# Interface edits in a minibinder against a DNA methyltransferase

The target is methylated-DNA--[protein]-cysteine S-methyltransferase from Planctomycetota.

Target sequence: MLITRRHSTALGSVSSTWTAKGLYSVAIGDDPSRLTDRRDANDSSVDPWEFDESVIDTFDRHIVDYCRTGQGTFDEVVVDPAGWTPFMQRVYQCCRQIQPGDTMTYKQLAAAAGNEKASRAVGAAMSRNRILLVIPCHRVLAANGQLRGFSAPGGLATKQSLLDLENCVESQPLFAADTATMQAT

Starting binder sequence: PSEREQFEIMVDEFTDEDFDKFKEKMEAKGVKANFDIDYGGPNGAKEYKKLLDQMFPFYLKYLKN

All structures and binding changes described here are computational predictions, not measurements.

## The first helix and the long loop

Step 1 makes the edit D12E in the binder's first helix, where Asp12 hydrogen-bonds to target Thr85, rests against Thr85 and Met88, and forms a salt bridge with Arg128. The variant is predicted to bind far less avidly than the starting design, which remains the incumbent. Glu12 keeps the salt bridge but loses the hydrogen bond and the Met88 contact, and binder Glu13 loses its links to target Arg90 and Asn115. Since the charge is unchanged, the extra methylene probably makes the side chain too long for this site.

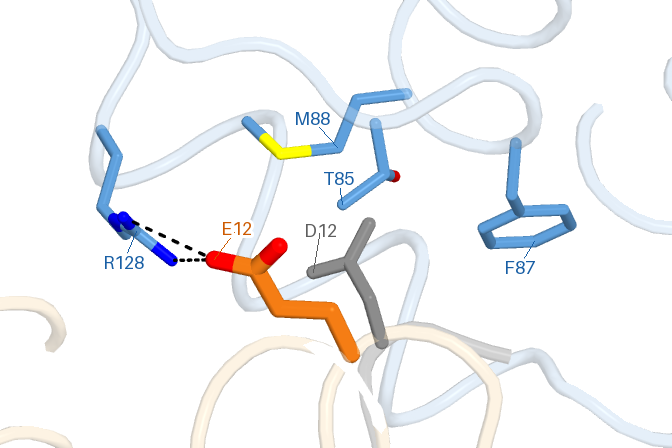
D12E beside target Thr85, Met88 and Arg128, with the old side chain gray, the new one orange and target residues blue. Dashes in these pictures mark polar contacts in a single prediction; the text follows the consensus of the predictions, so the two can differ.

Step 2 introduces D38T in the binder's long loop, where Asp38 only grazes target Arg148. The prediction is an improvement, and the variant becomes the incumbent. Thr38 just brushes target Gly123 and Ala124's helical neighbor Ser127. Binder Phe19 and Ile37 gain contacts with target Ala121 and Ala124, respectively, and binder Tyr39 trades target Ala124 for Tyr106. The benefit may come from this resettling of other residues.

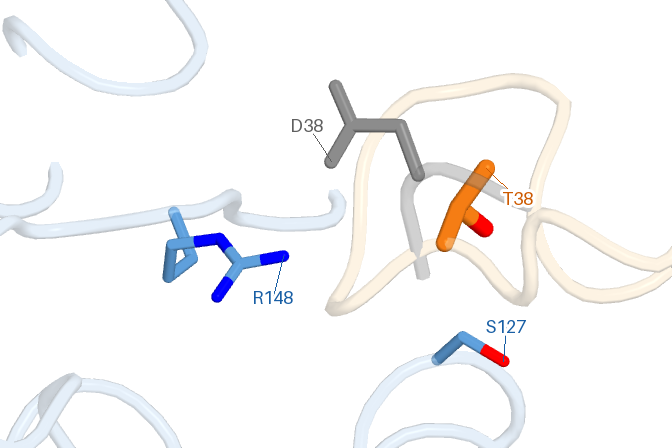
D38T with target Ser127 and Arg148.

Step 3, D12K, reverses the charge of the binder aspartate that engages target Thr85, Met88 and Arg128. In the model, the edit strongly disfavors binding, and it is dropped. The binder can no longer be placed reliably. A long, positive side chain plausibly fits poorly here and is repelled by target Arg128.

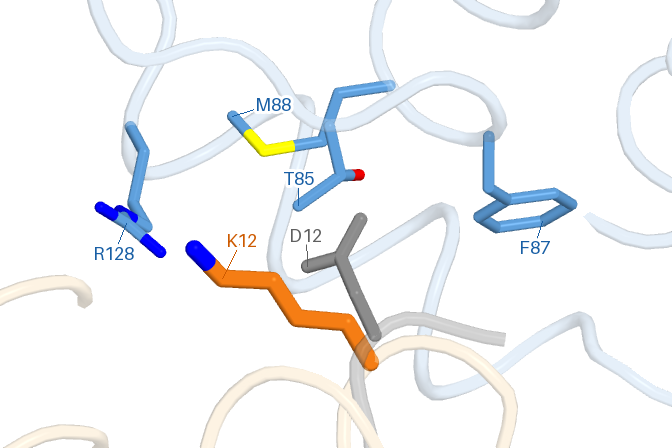
D12K with target Thr85, Phe87, Met88 and Arg128.

Step 4 combines D12E, E13Q and F14Y. Binder Asp12 holds the contacts just described, Glu13 lies against target Phe87 and pairs with Arg90, and binder Phe14 skims target Ala118 and Ala121. The variant is expected to bind far less avidly than the incumbent and is discarded. No dependable bound structure emerges. D12E could be sufficient cause, given step 1, but the effects of the other edits cannot be separated.

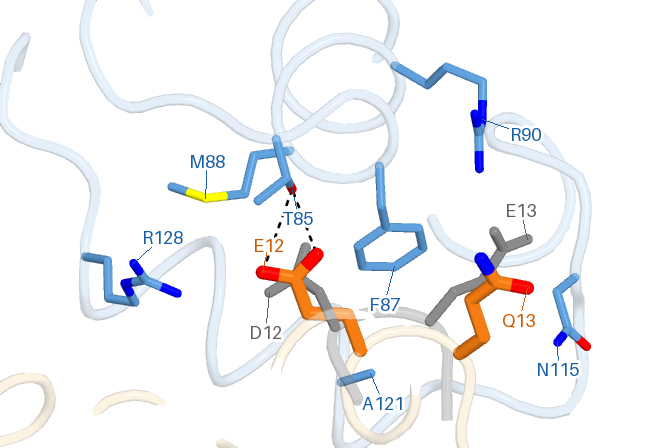
D12E and E13Q with target Thr85, Phe87, Arg90, Asn115 and Arg128.

Step 5, I9V, shortens a first-helix residue that sits against target Thr85 and Pro86. The computed result is essentially no change, and the incumbent keeps Ile9. Val9 meets the same residues more lightly, while binder Glu13 regains a backbone hydrogen bond with target Asn115, perhaps offsetting the looser packing.

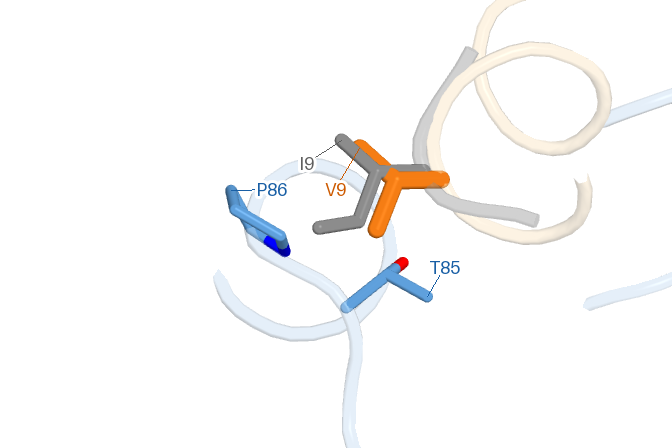
I9V with target Thr85 and Pro86.

## The loops and their flanking helices

Step 6 applies F14M, G41S and Y48F. Binder Phe14 lightly contacts target Ala118 and Ala121, binder Gly41 makes backbone hydrogen bonds with target Phe150 and Ser151, and Tyr48 in the binder's third helix leans on target Ala124 and Arg128. Together the edits are predicted to disfavor binding, and none is kept. Met14 and Phe48 preserve their predecessors' contacts, but Ser41 loses the bond to Phe150. Binder Asp16 also loses a backbone hydrogen bond to target Arg120. The loop may need the conformational freedom of glycine, although G41S is not tested alone.

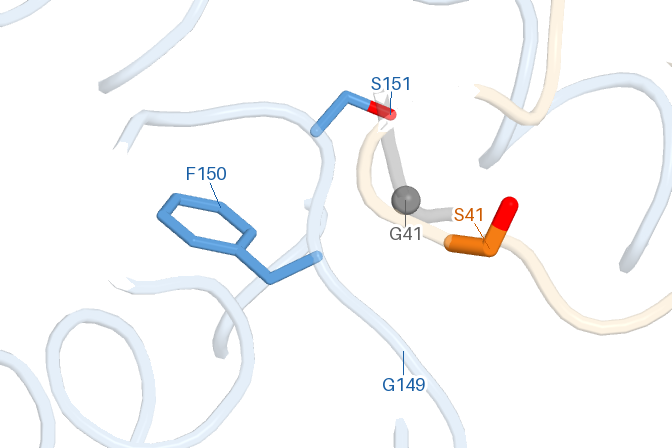
G41S with target Gly149, Phe150 and Ser151.

Step 7, D12S, replaces the aspartate that hydrogen-bonds to target Thr85 and the Met88 backbone and pairs with Arg128. The variant is predicted to bind more avidly than the incumbent and takes its place. Ser12 retains the hydrogen bond and packing with Thr85 while giving up Met88 and the salt bridge, and binder Glu13 recovers its backbone bond with target Asn115. Set beside glutamate and lysine, serine suggests that a short hydrogen-bonding side chain matters more here than negative charge.

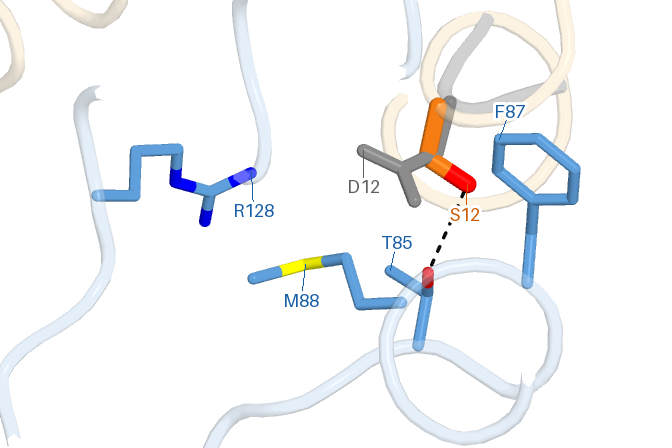
D12S with target Thr85, Phe87, Met88 and Arg128.

Step 8 brings together F14E, D16S and F35K. Binder Phe14 grazes target Ala118 and Ala121, and binder Phe35 makes a backbone hydrogen bond to target Arg120. Asp16, in the binder's second helix, bonds to the backbone of target Lys117, Ser119 and Arg120. The prediction is a large regression, so the incumbent stands. The model finds no trustworthy placement for this variant. Serine may fail to replace a carboxylate that is well suited to backbone amides, and exchanging two phenylalanines for charged residues may disturb the binder's fold.

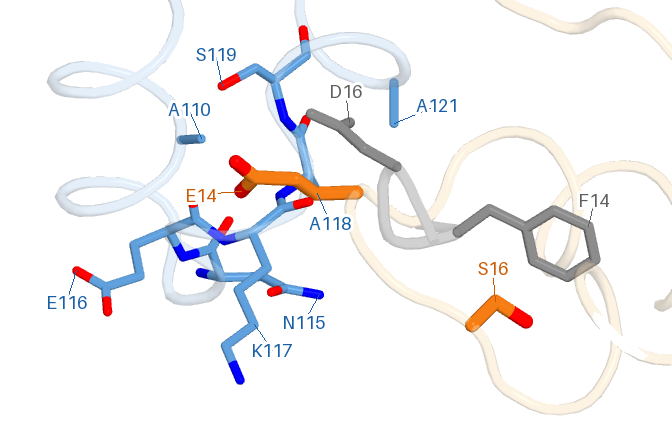
D16S and F14E, laid onto the earlier design's pose, with target Lys117, Ala118, Ser119 and Ala121.

Step 9 makes F14L, Y39L and G44A. Binder Phe14 lies at the edge of target Ala118 and Ala121, and binder Tyr39 contacts target Tyr106, Gly123 and Arg148. Gly44, in the binder's third helix, just reaches target Ser127. The combination favors binding in the model, and all three edits enter the incumbent. Leu14 keeps the same light contacts, Leu39 only brushes target Ser127 and Arg148, and Ala44 settles against Ser127. Binder Ile37 and Thr38 now lie against target Arg120, and Ile37 adds a backbone hydrogen bond to Ser127. Alanine may fill a small gap and steady its helix while the smaller residue 39 lets the loop reseat, but no single edit can be credited.

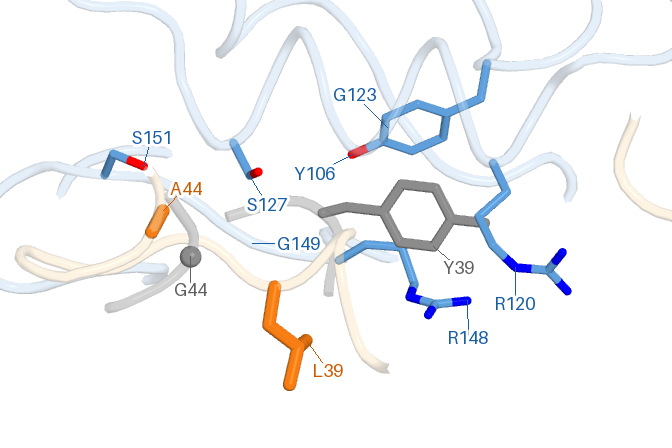
Y39L and G44A with target Tyr106, Arg120, Gly123, Ser127 and Arg148.

## The contact face and its surroundings

Step 10 places M10R, K25A and K50E in the binder's three helices, at positions without persistent target contact. The variant is expected to bind far less avidly than the incumbent and is set aside. The new residues also form no lasting contacts, and binder Ile37 loses its packing against target Arg120. The contacts do not explain so large a loss; an effect on the binder's own structure is possible.

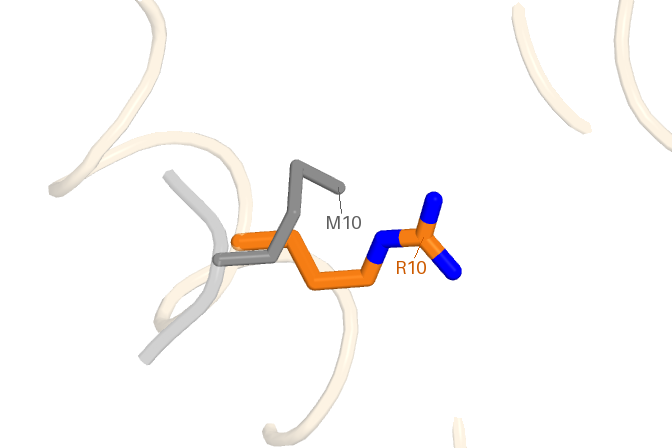
M10R, with no target residue near enough to draw.

Step 11, S12Y, puts an aromatic ring in place of the serine bonded to target Thr85. The computed outcome is a large regression, and Ser12 stays. The binder shifts: Tyr12 lies against target Ala124 and Arg128, while binder Glu13 leaves target Arg90 and Asn115 for Thr85. Tyrosine also carries a hydroxyl, but it appears too bulky to use it in the same place.

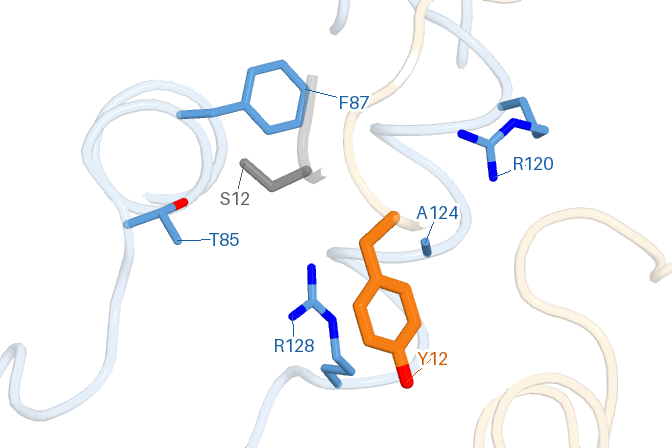
S12Y with target Thr85, Arg120, Ala124 and Arg128.

Step 12, P57A, changes a third-helix proline that has no stable contact with the target. Its predicted influence on binding is neutral, and it is not retained. Ala57 likewise engages nothing on the target, so any gain in helix regularity seems to matter little to the interface.

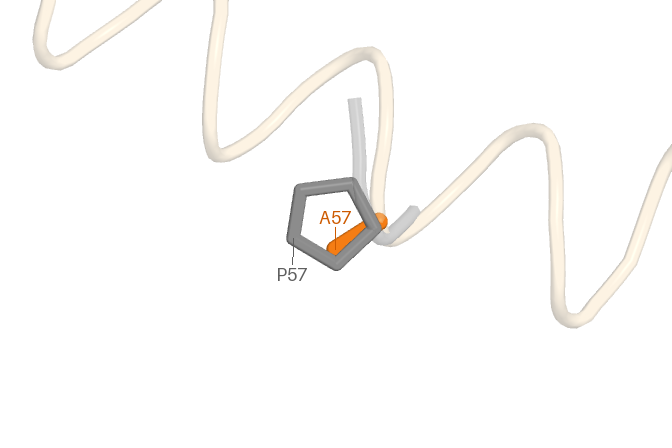
P57A, with no target residue within drawing range.

Step 13, I37N, alters the loop residue that packs against target Arg120 and Ala124 and makes a backbone hydrogen bond to Ser127. The variant is predicted to bind about as well as the incumbent, which is kept. Asn37 preserves the backbone bond and exchanges the packing for a hydrogen bond to Arg120, while binder Asp20 loses its salt bridge to that arginine. The gain and losses may roughly cancel.

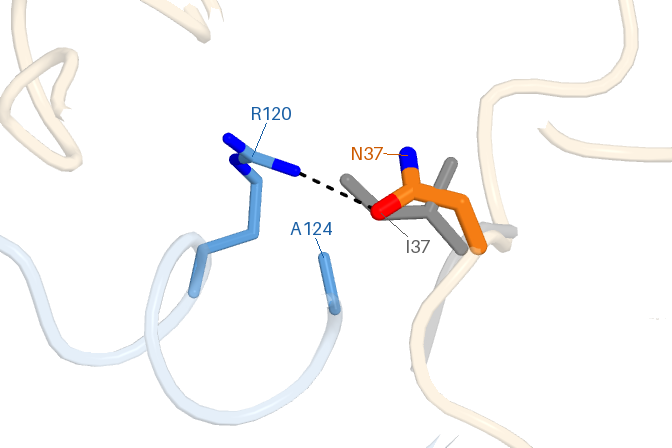
I37N with target Arg120 and Ala124.

Step 14, E8A, trims a first-helix glutamate in marginal contact with target Thr85. The model shows no appreciable change from the incumbent, and Glu8 remains. Ala8 touches Thr85 just as faintly, suggesting that the carboxylate contributes little.

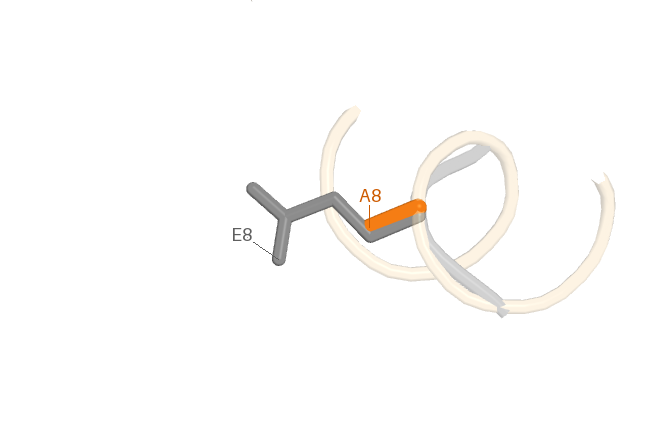
E8A, with no target residue close enough to show.

Step 15 combines K25A, K50E and P57A, all at binder positions lacking sustained target contact. Their modelled influence on binding is neutral, and the incumbent is unchanged. None of the replacements engages the target. Because K25A and K50E are tolerated here, M10R becomes the likeliest source of the loss in step 10, although it is never tested alone.

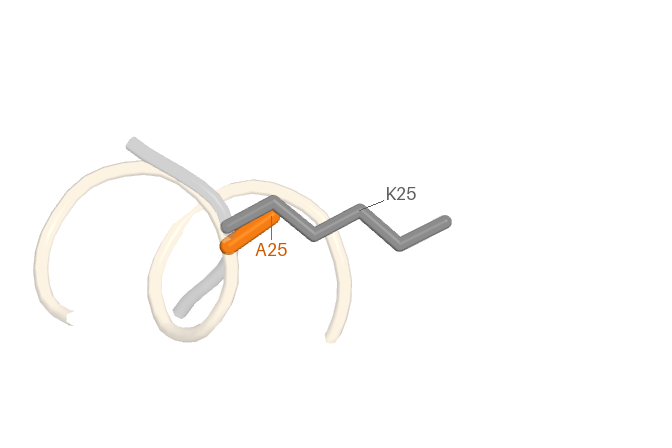
K25A, with no target residue near enough to appear.

## The complete interface

The best design is the incumbent from step 9, which carries D12S, F14L, D38T, Y39L and G44A. It is predicted to bind far better than the starting design, and its interface is modelled with confidence.

Final binder sequence: PSEREQFEIMVSELTDEDFDKFKEKMEAKGVKANFDITLGGPNAAKEYKKLLDQMFPFYLKYLKN

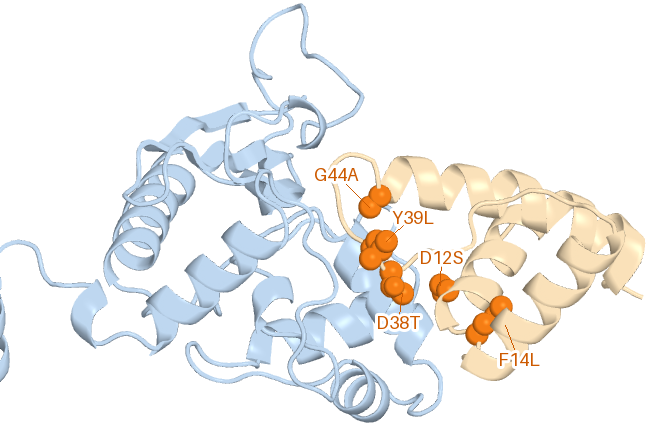
The final complex, with the target pale blue, the binder pale orange and side chains that differ from the start as orange spheres.

The predictions favor a short hydrogen-bonding residue at binder position 12, facing target Thr85, with serine preferred to aspartate. Beside it, an aliphatic residue at position 9, either isoleucine or valine, meets target Thr85 and Pro86, and binder Glu13 engages target Phe87 and Arg90. The favored design also keeps acidic Asp16 against the backbone of target Lys117, Ser119 and Arg120, with binder Phe19 packing against Arg120 and binder Asp20 pairing with it. The case for positions 13, 16, 19 and 20 rests on modelled contacts, since none is edited alone.

Along the target helix bearing Arg120 and Ser127, the predictions favor binder Thr38, accept isoleucine or asparagine at position 37, and favor Leu39 and Ala44 as a set with Leu14. Binder Gly41, next to target Ser151, is probably best retained. The predictions argue most clearly against long or bulky residues at position 12 and, more tentatively, against removing Asp16 or placing charges at the binder's hydrophobic positions 10, 14 and 35.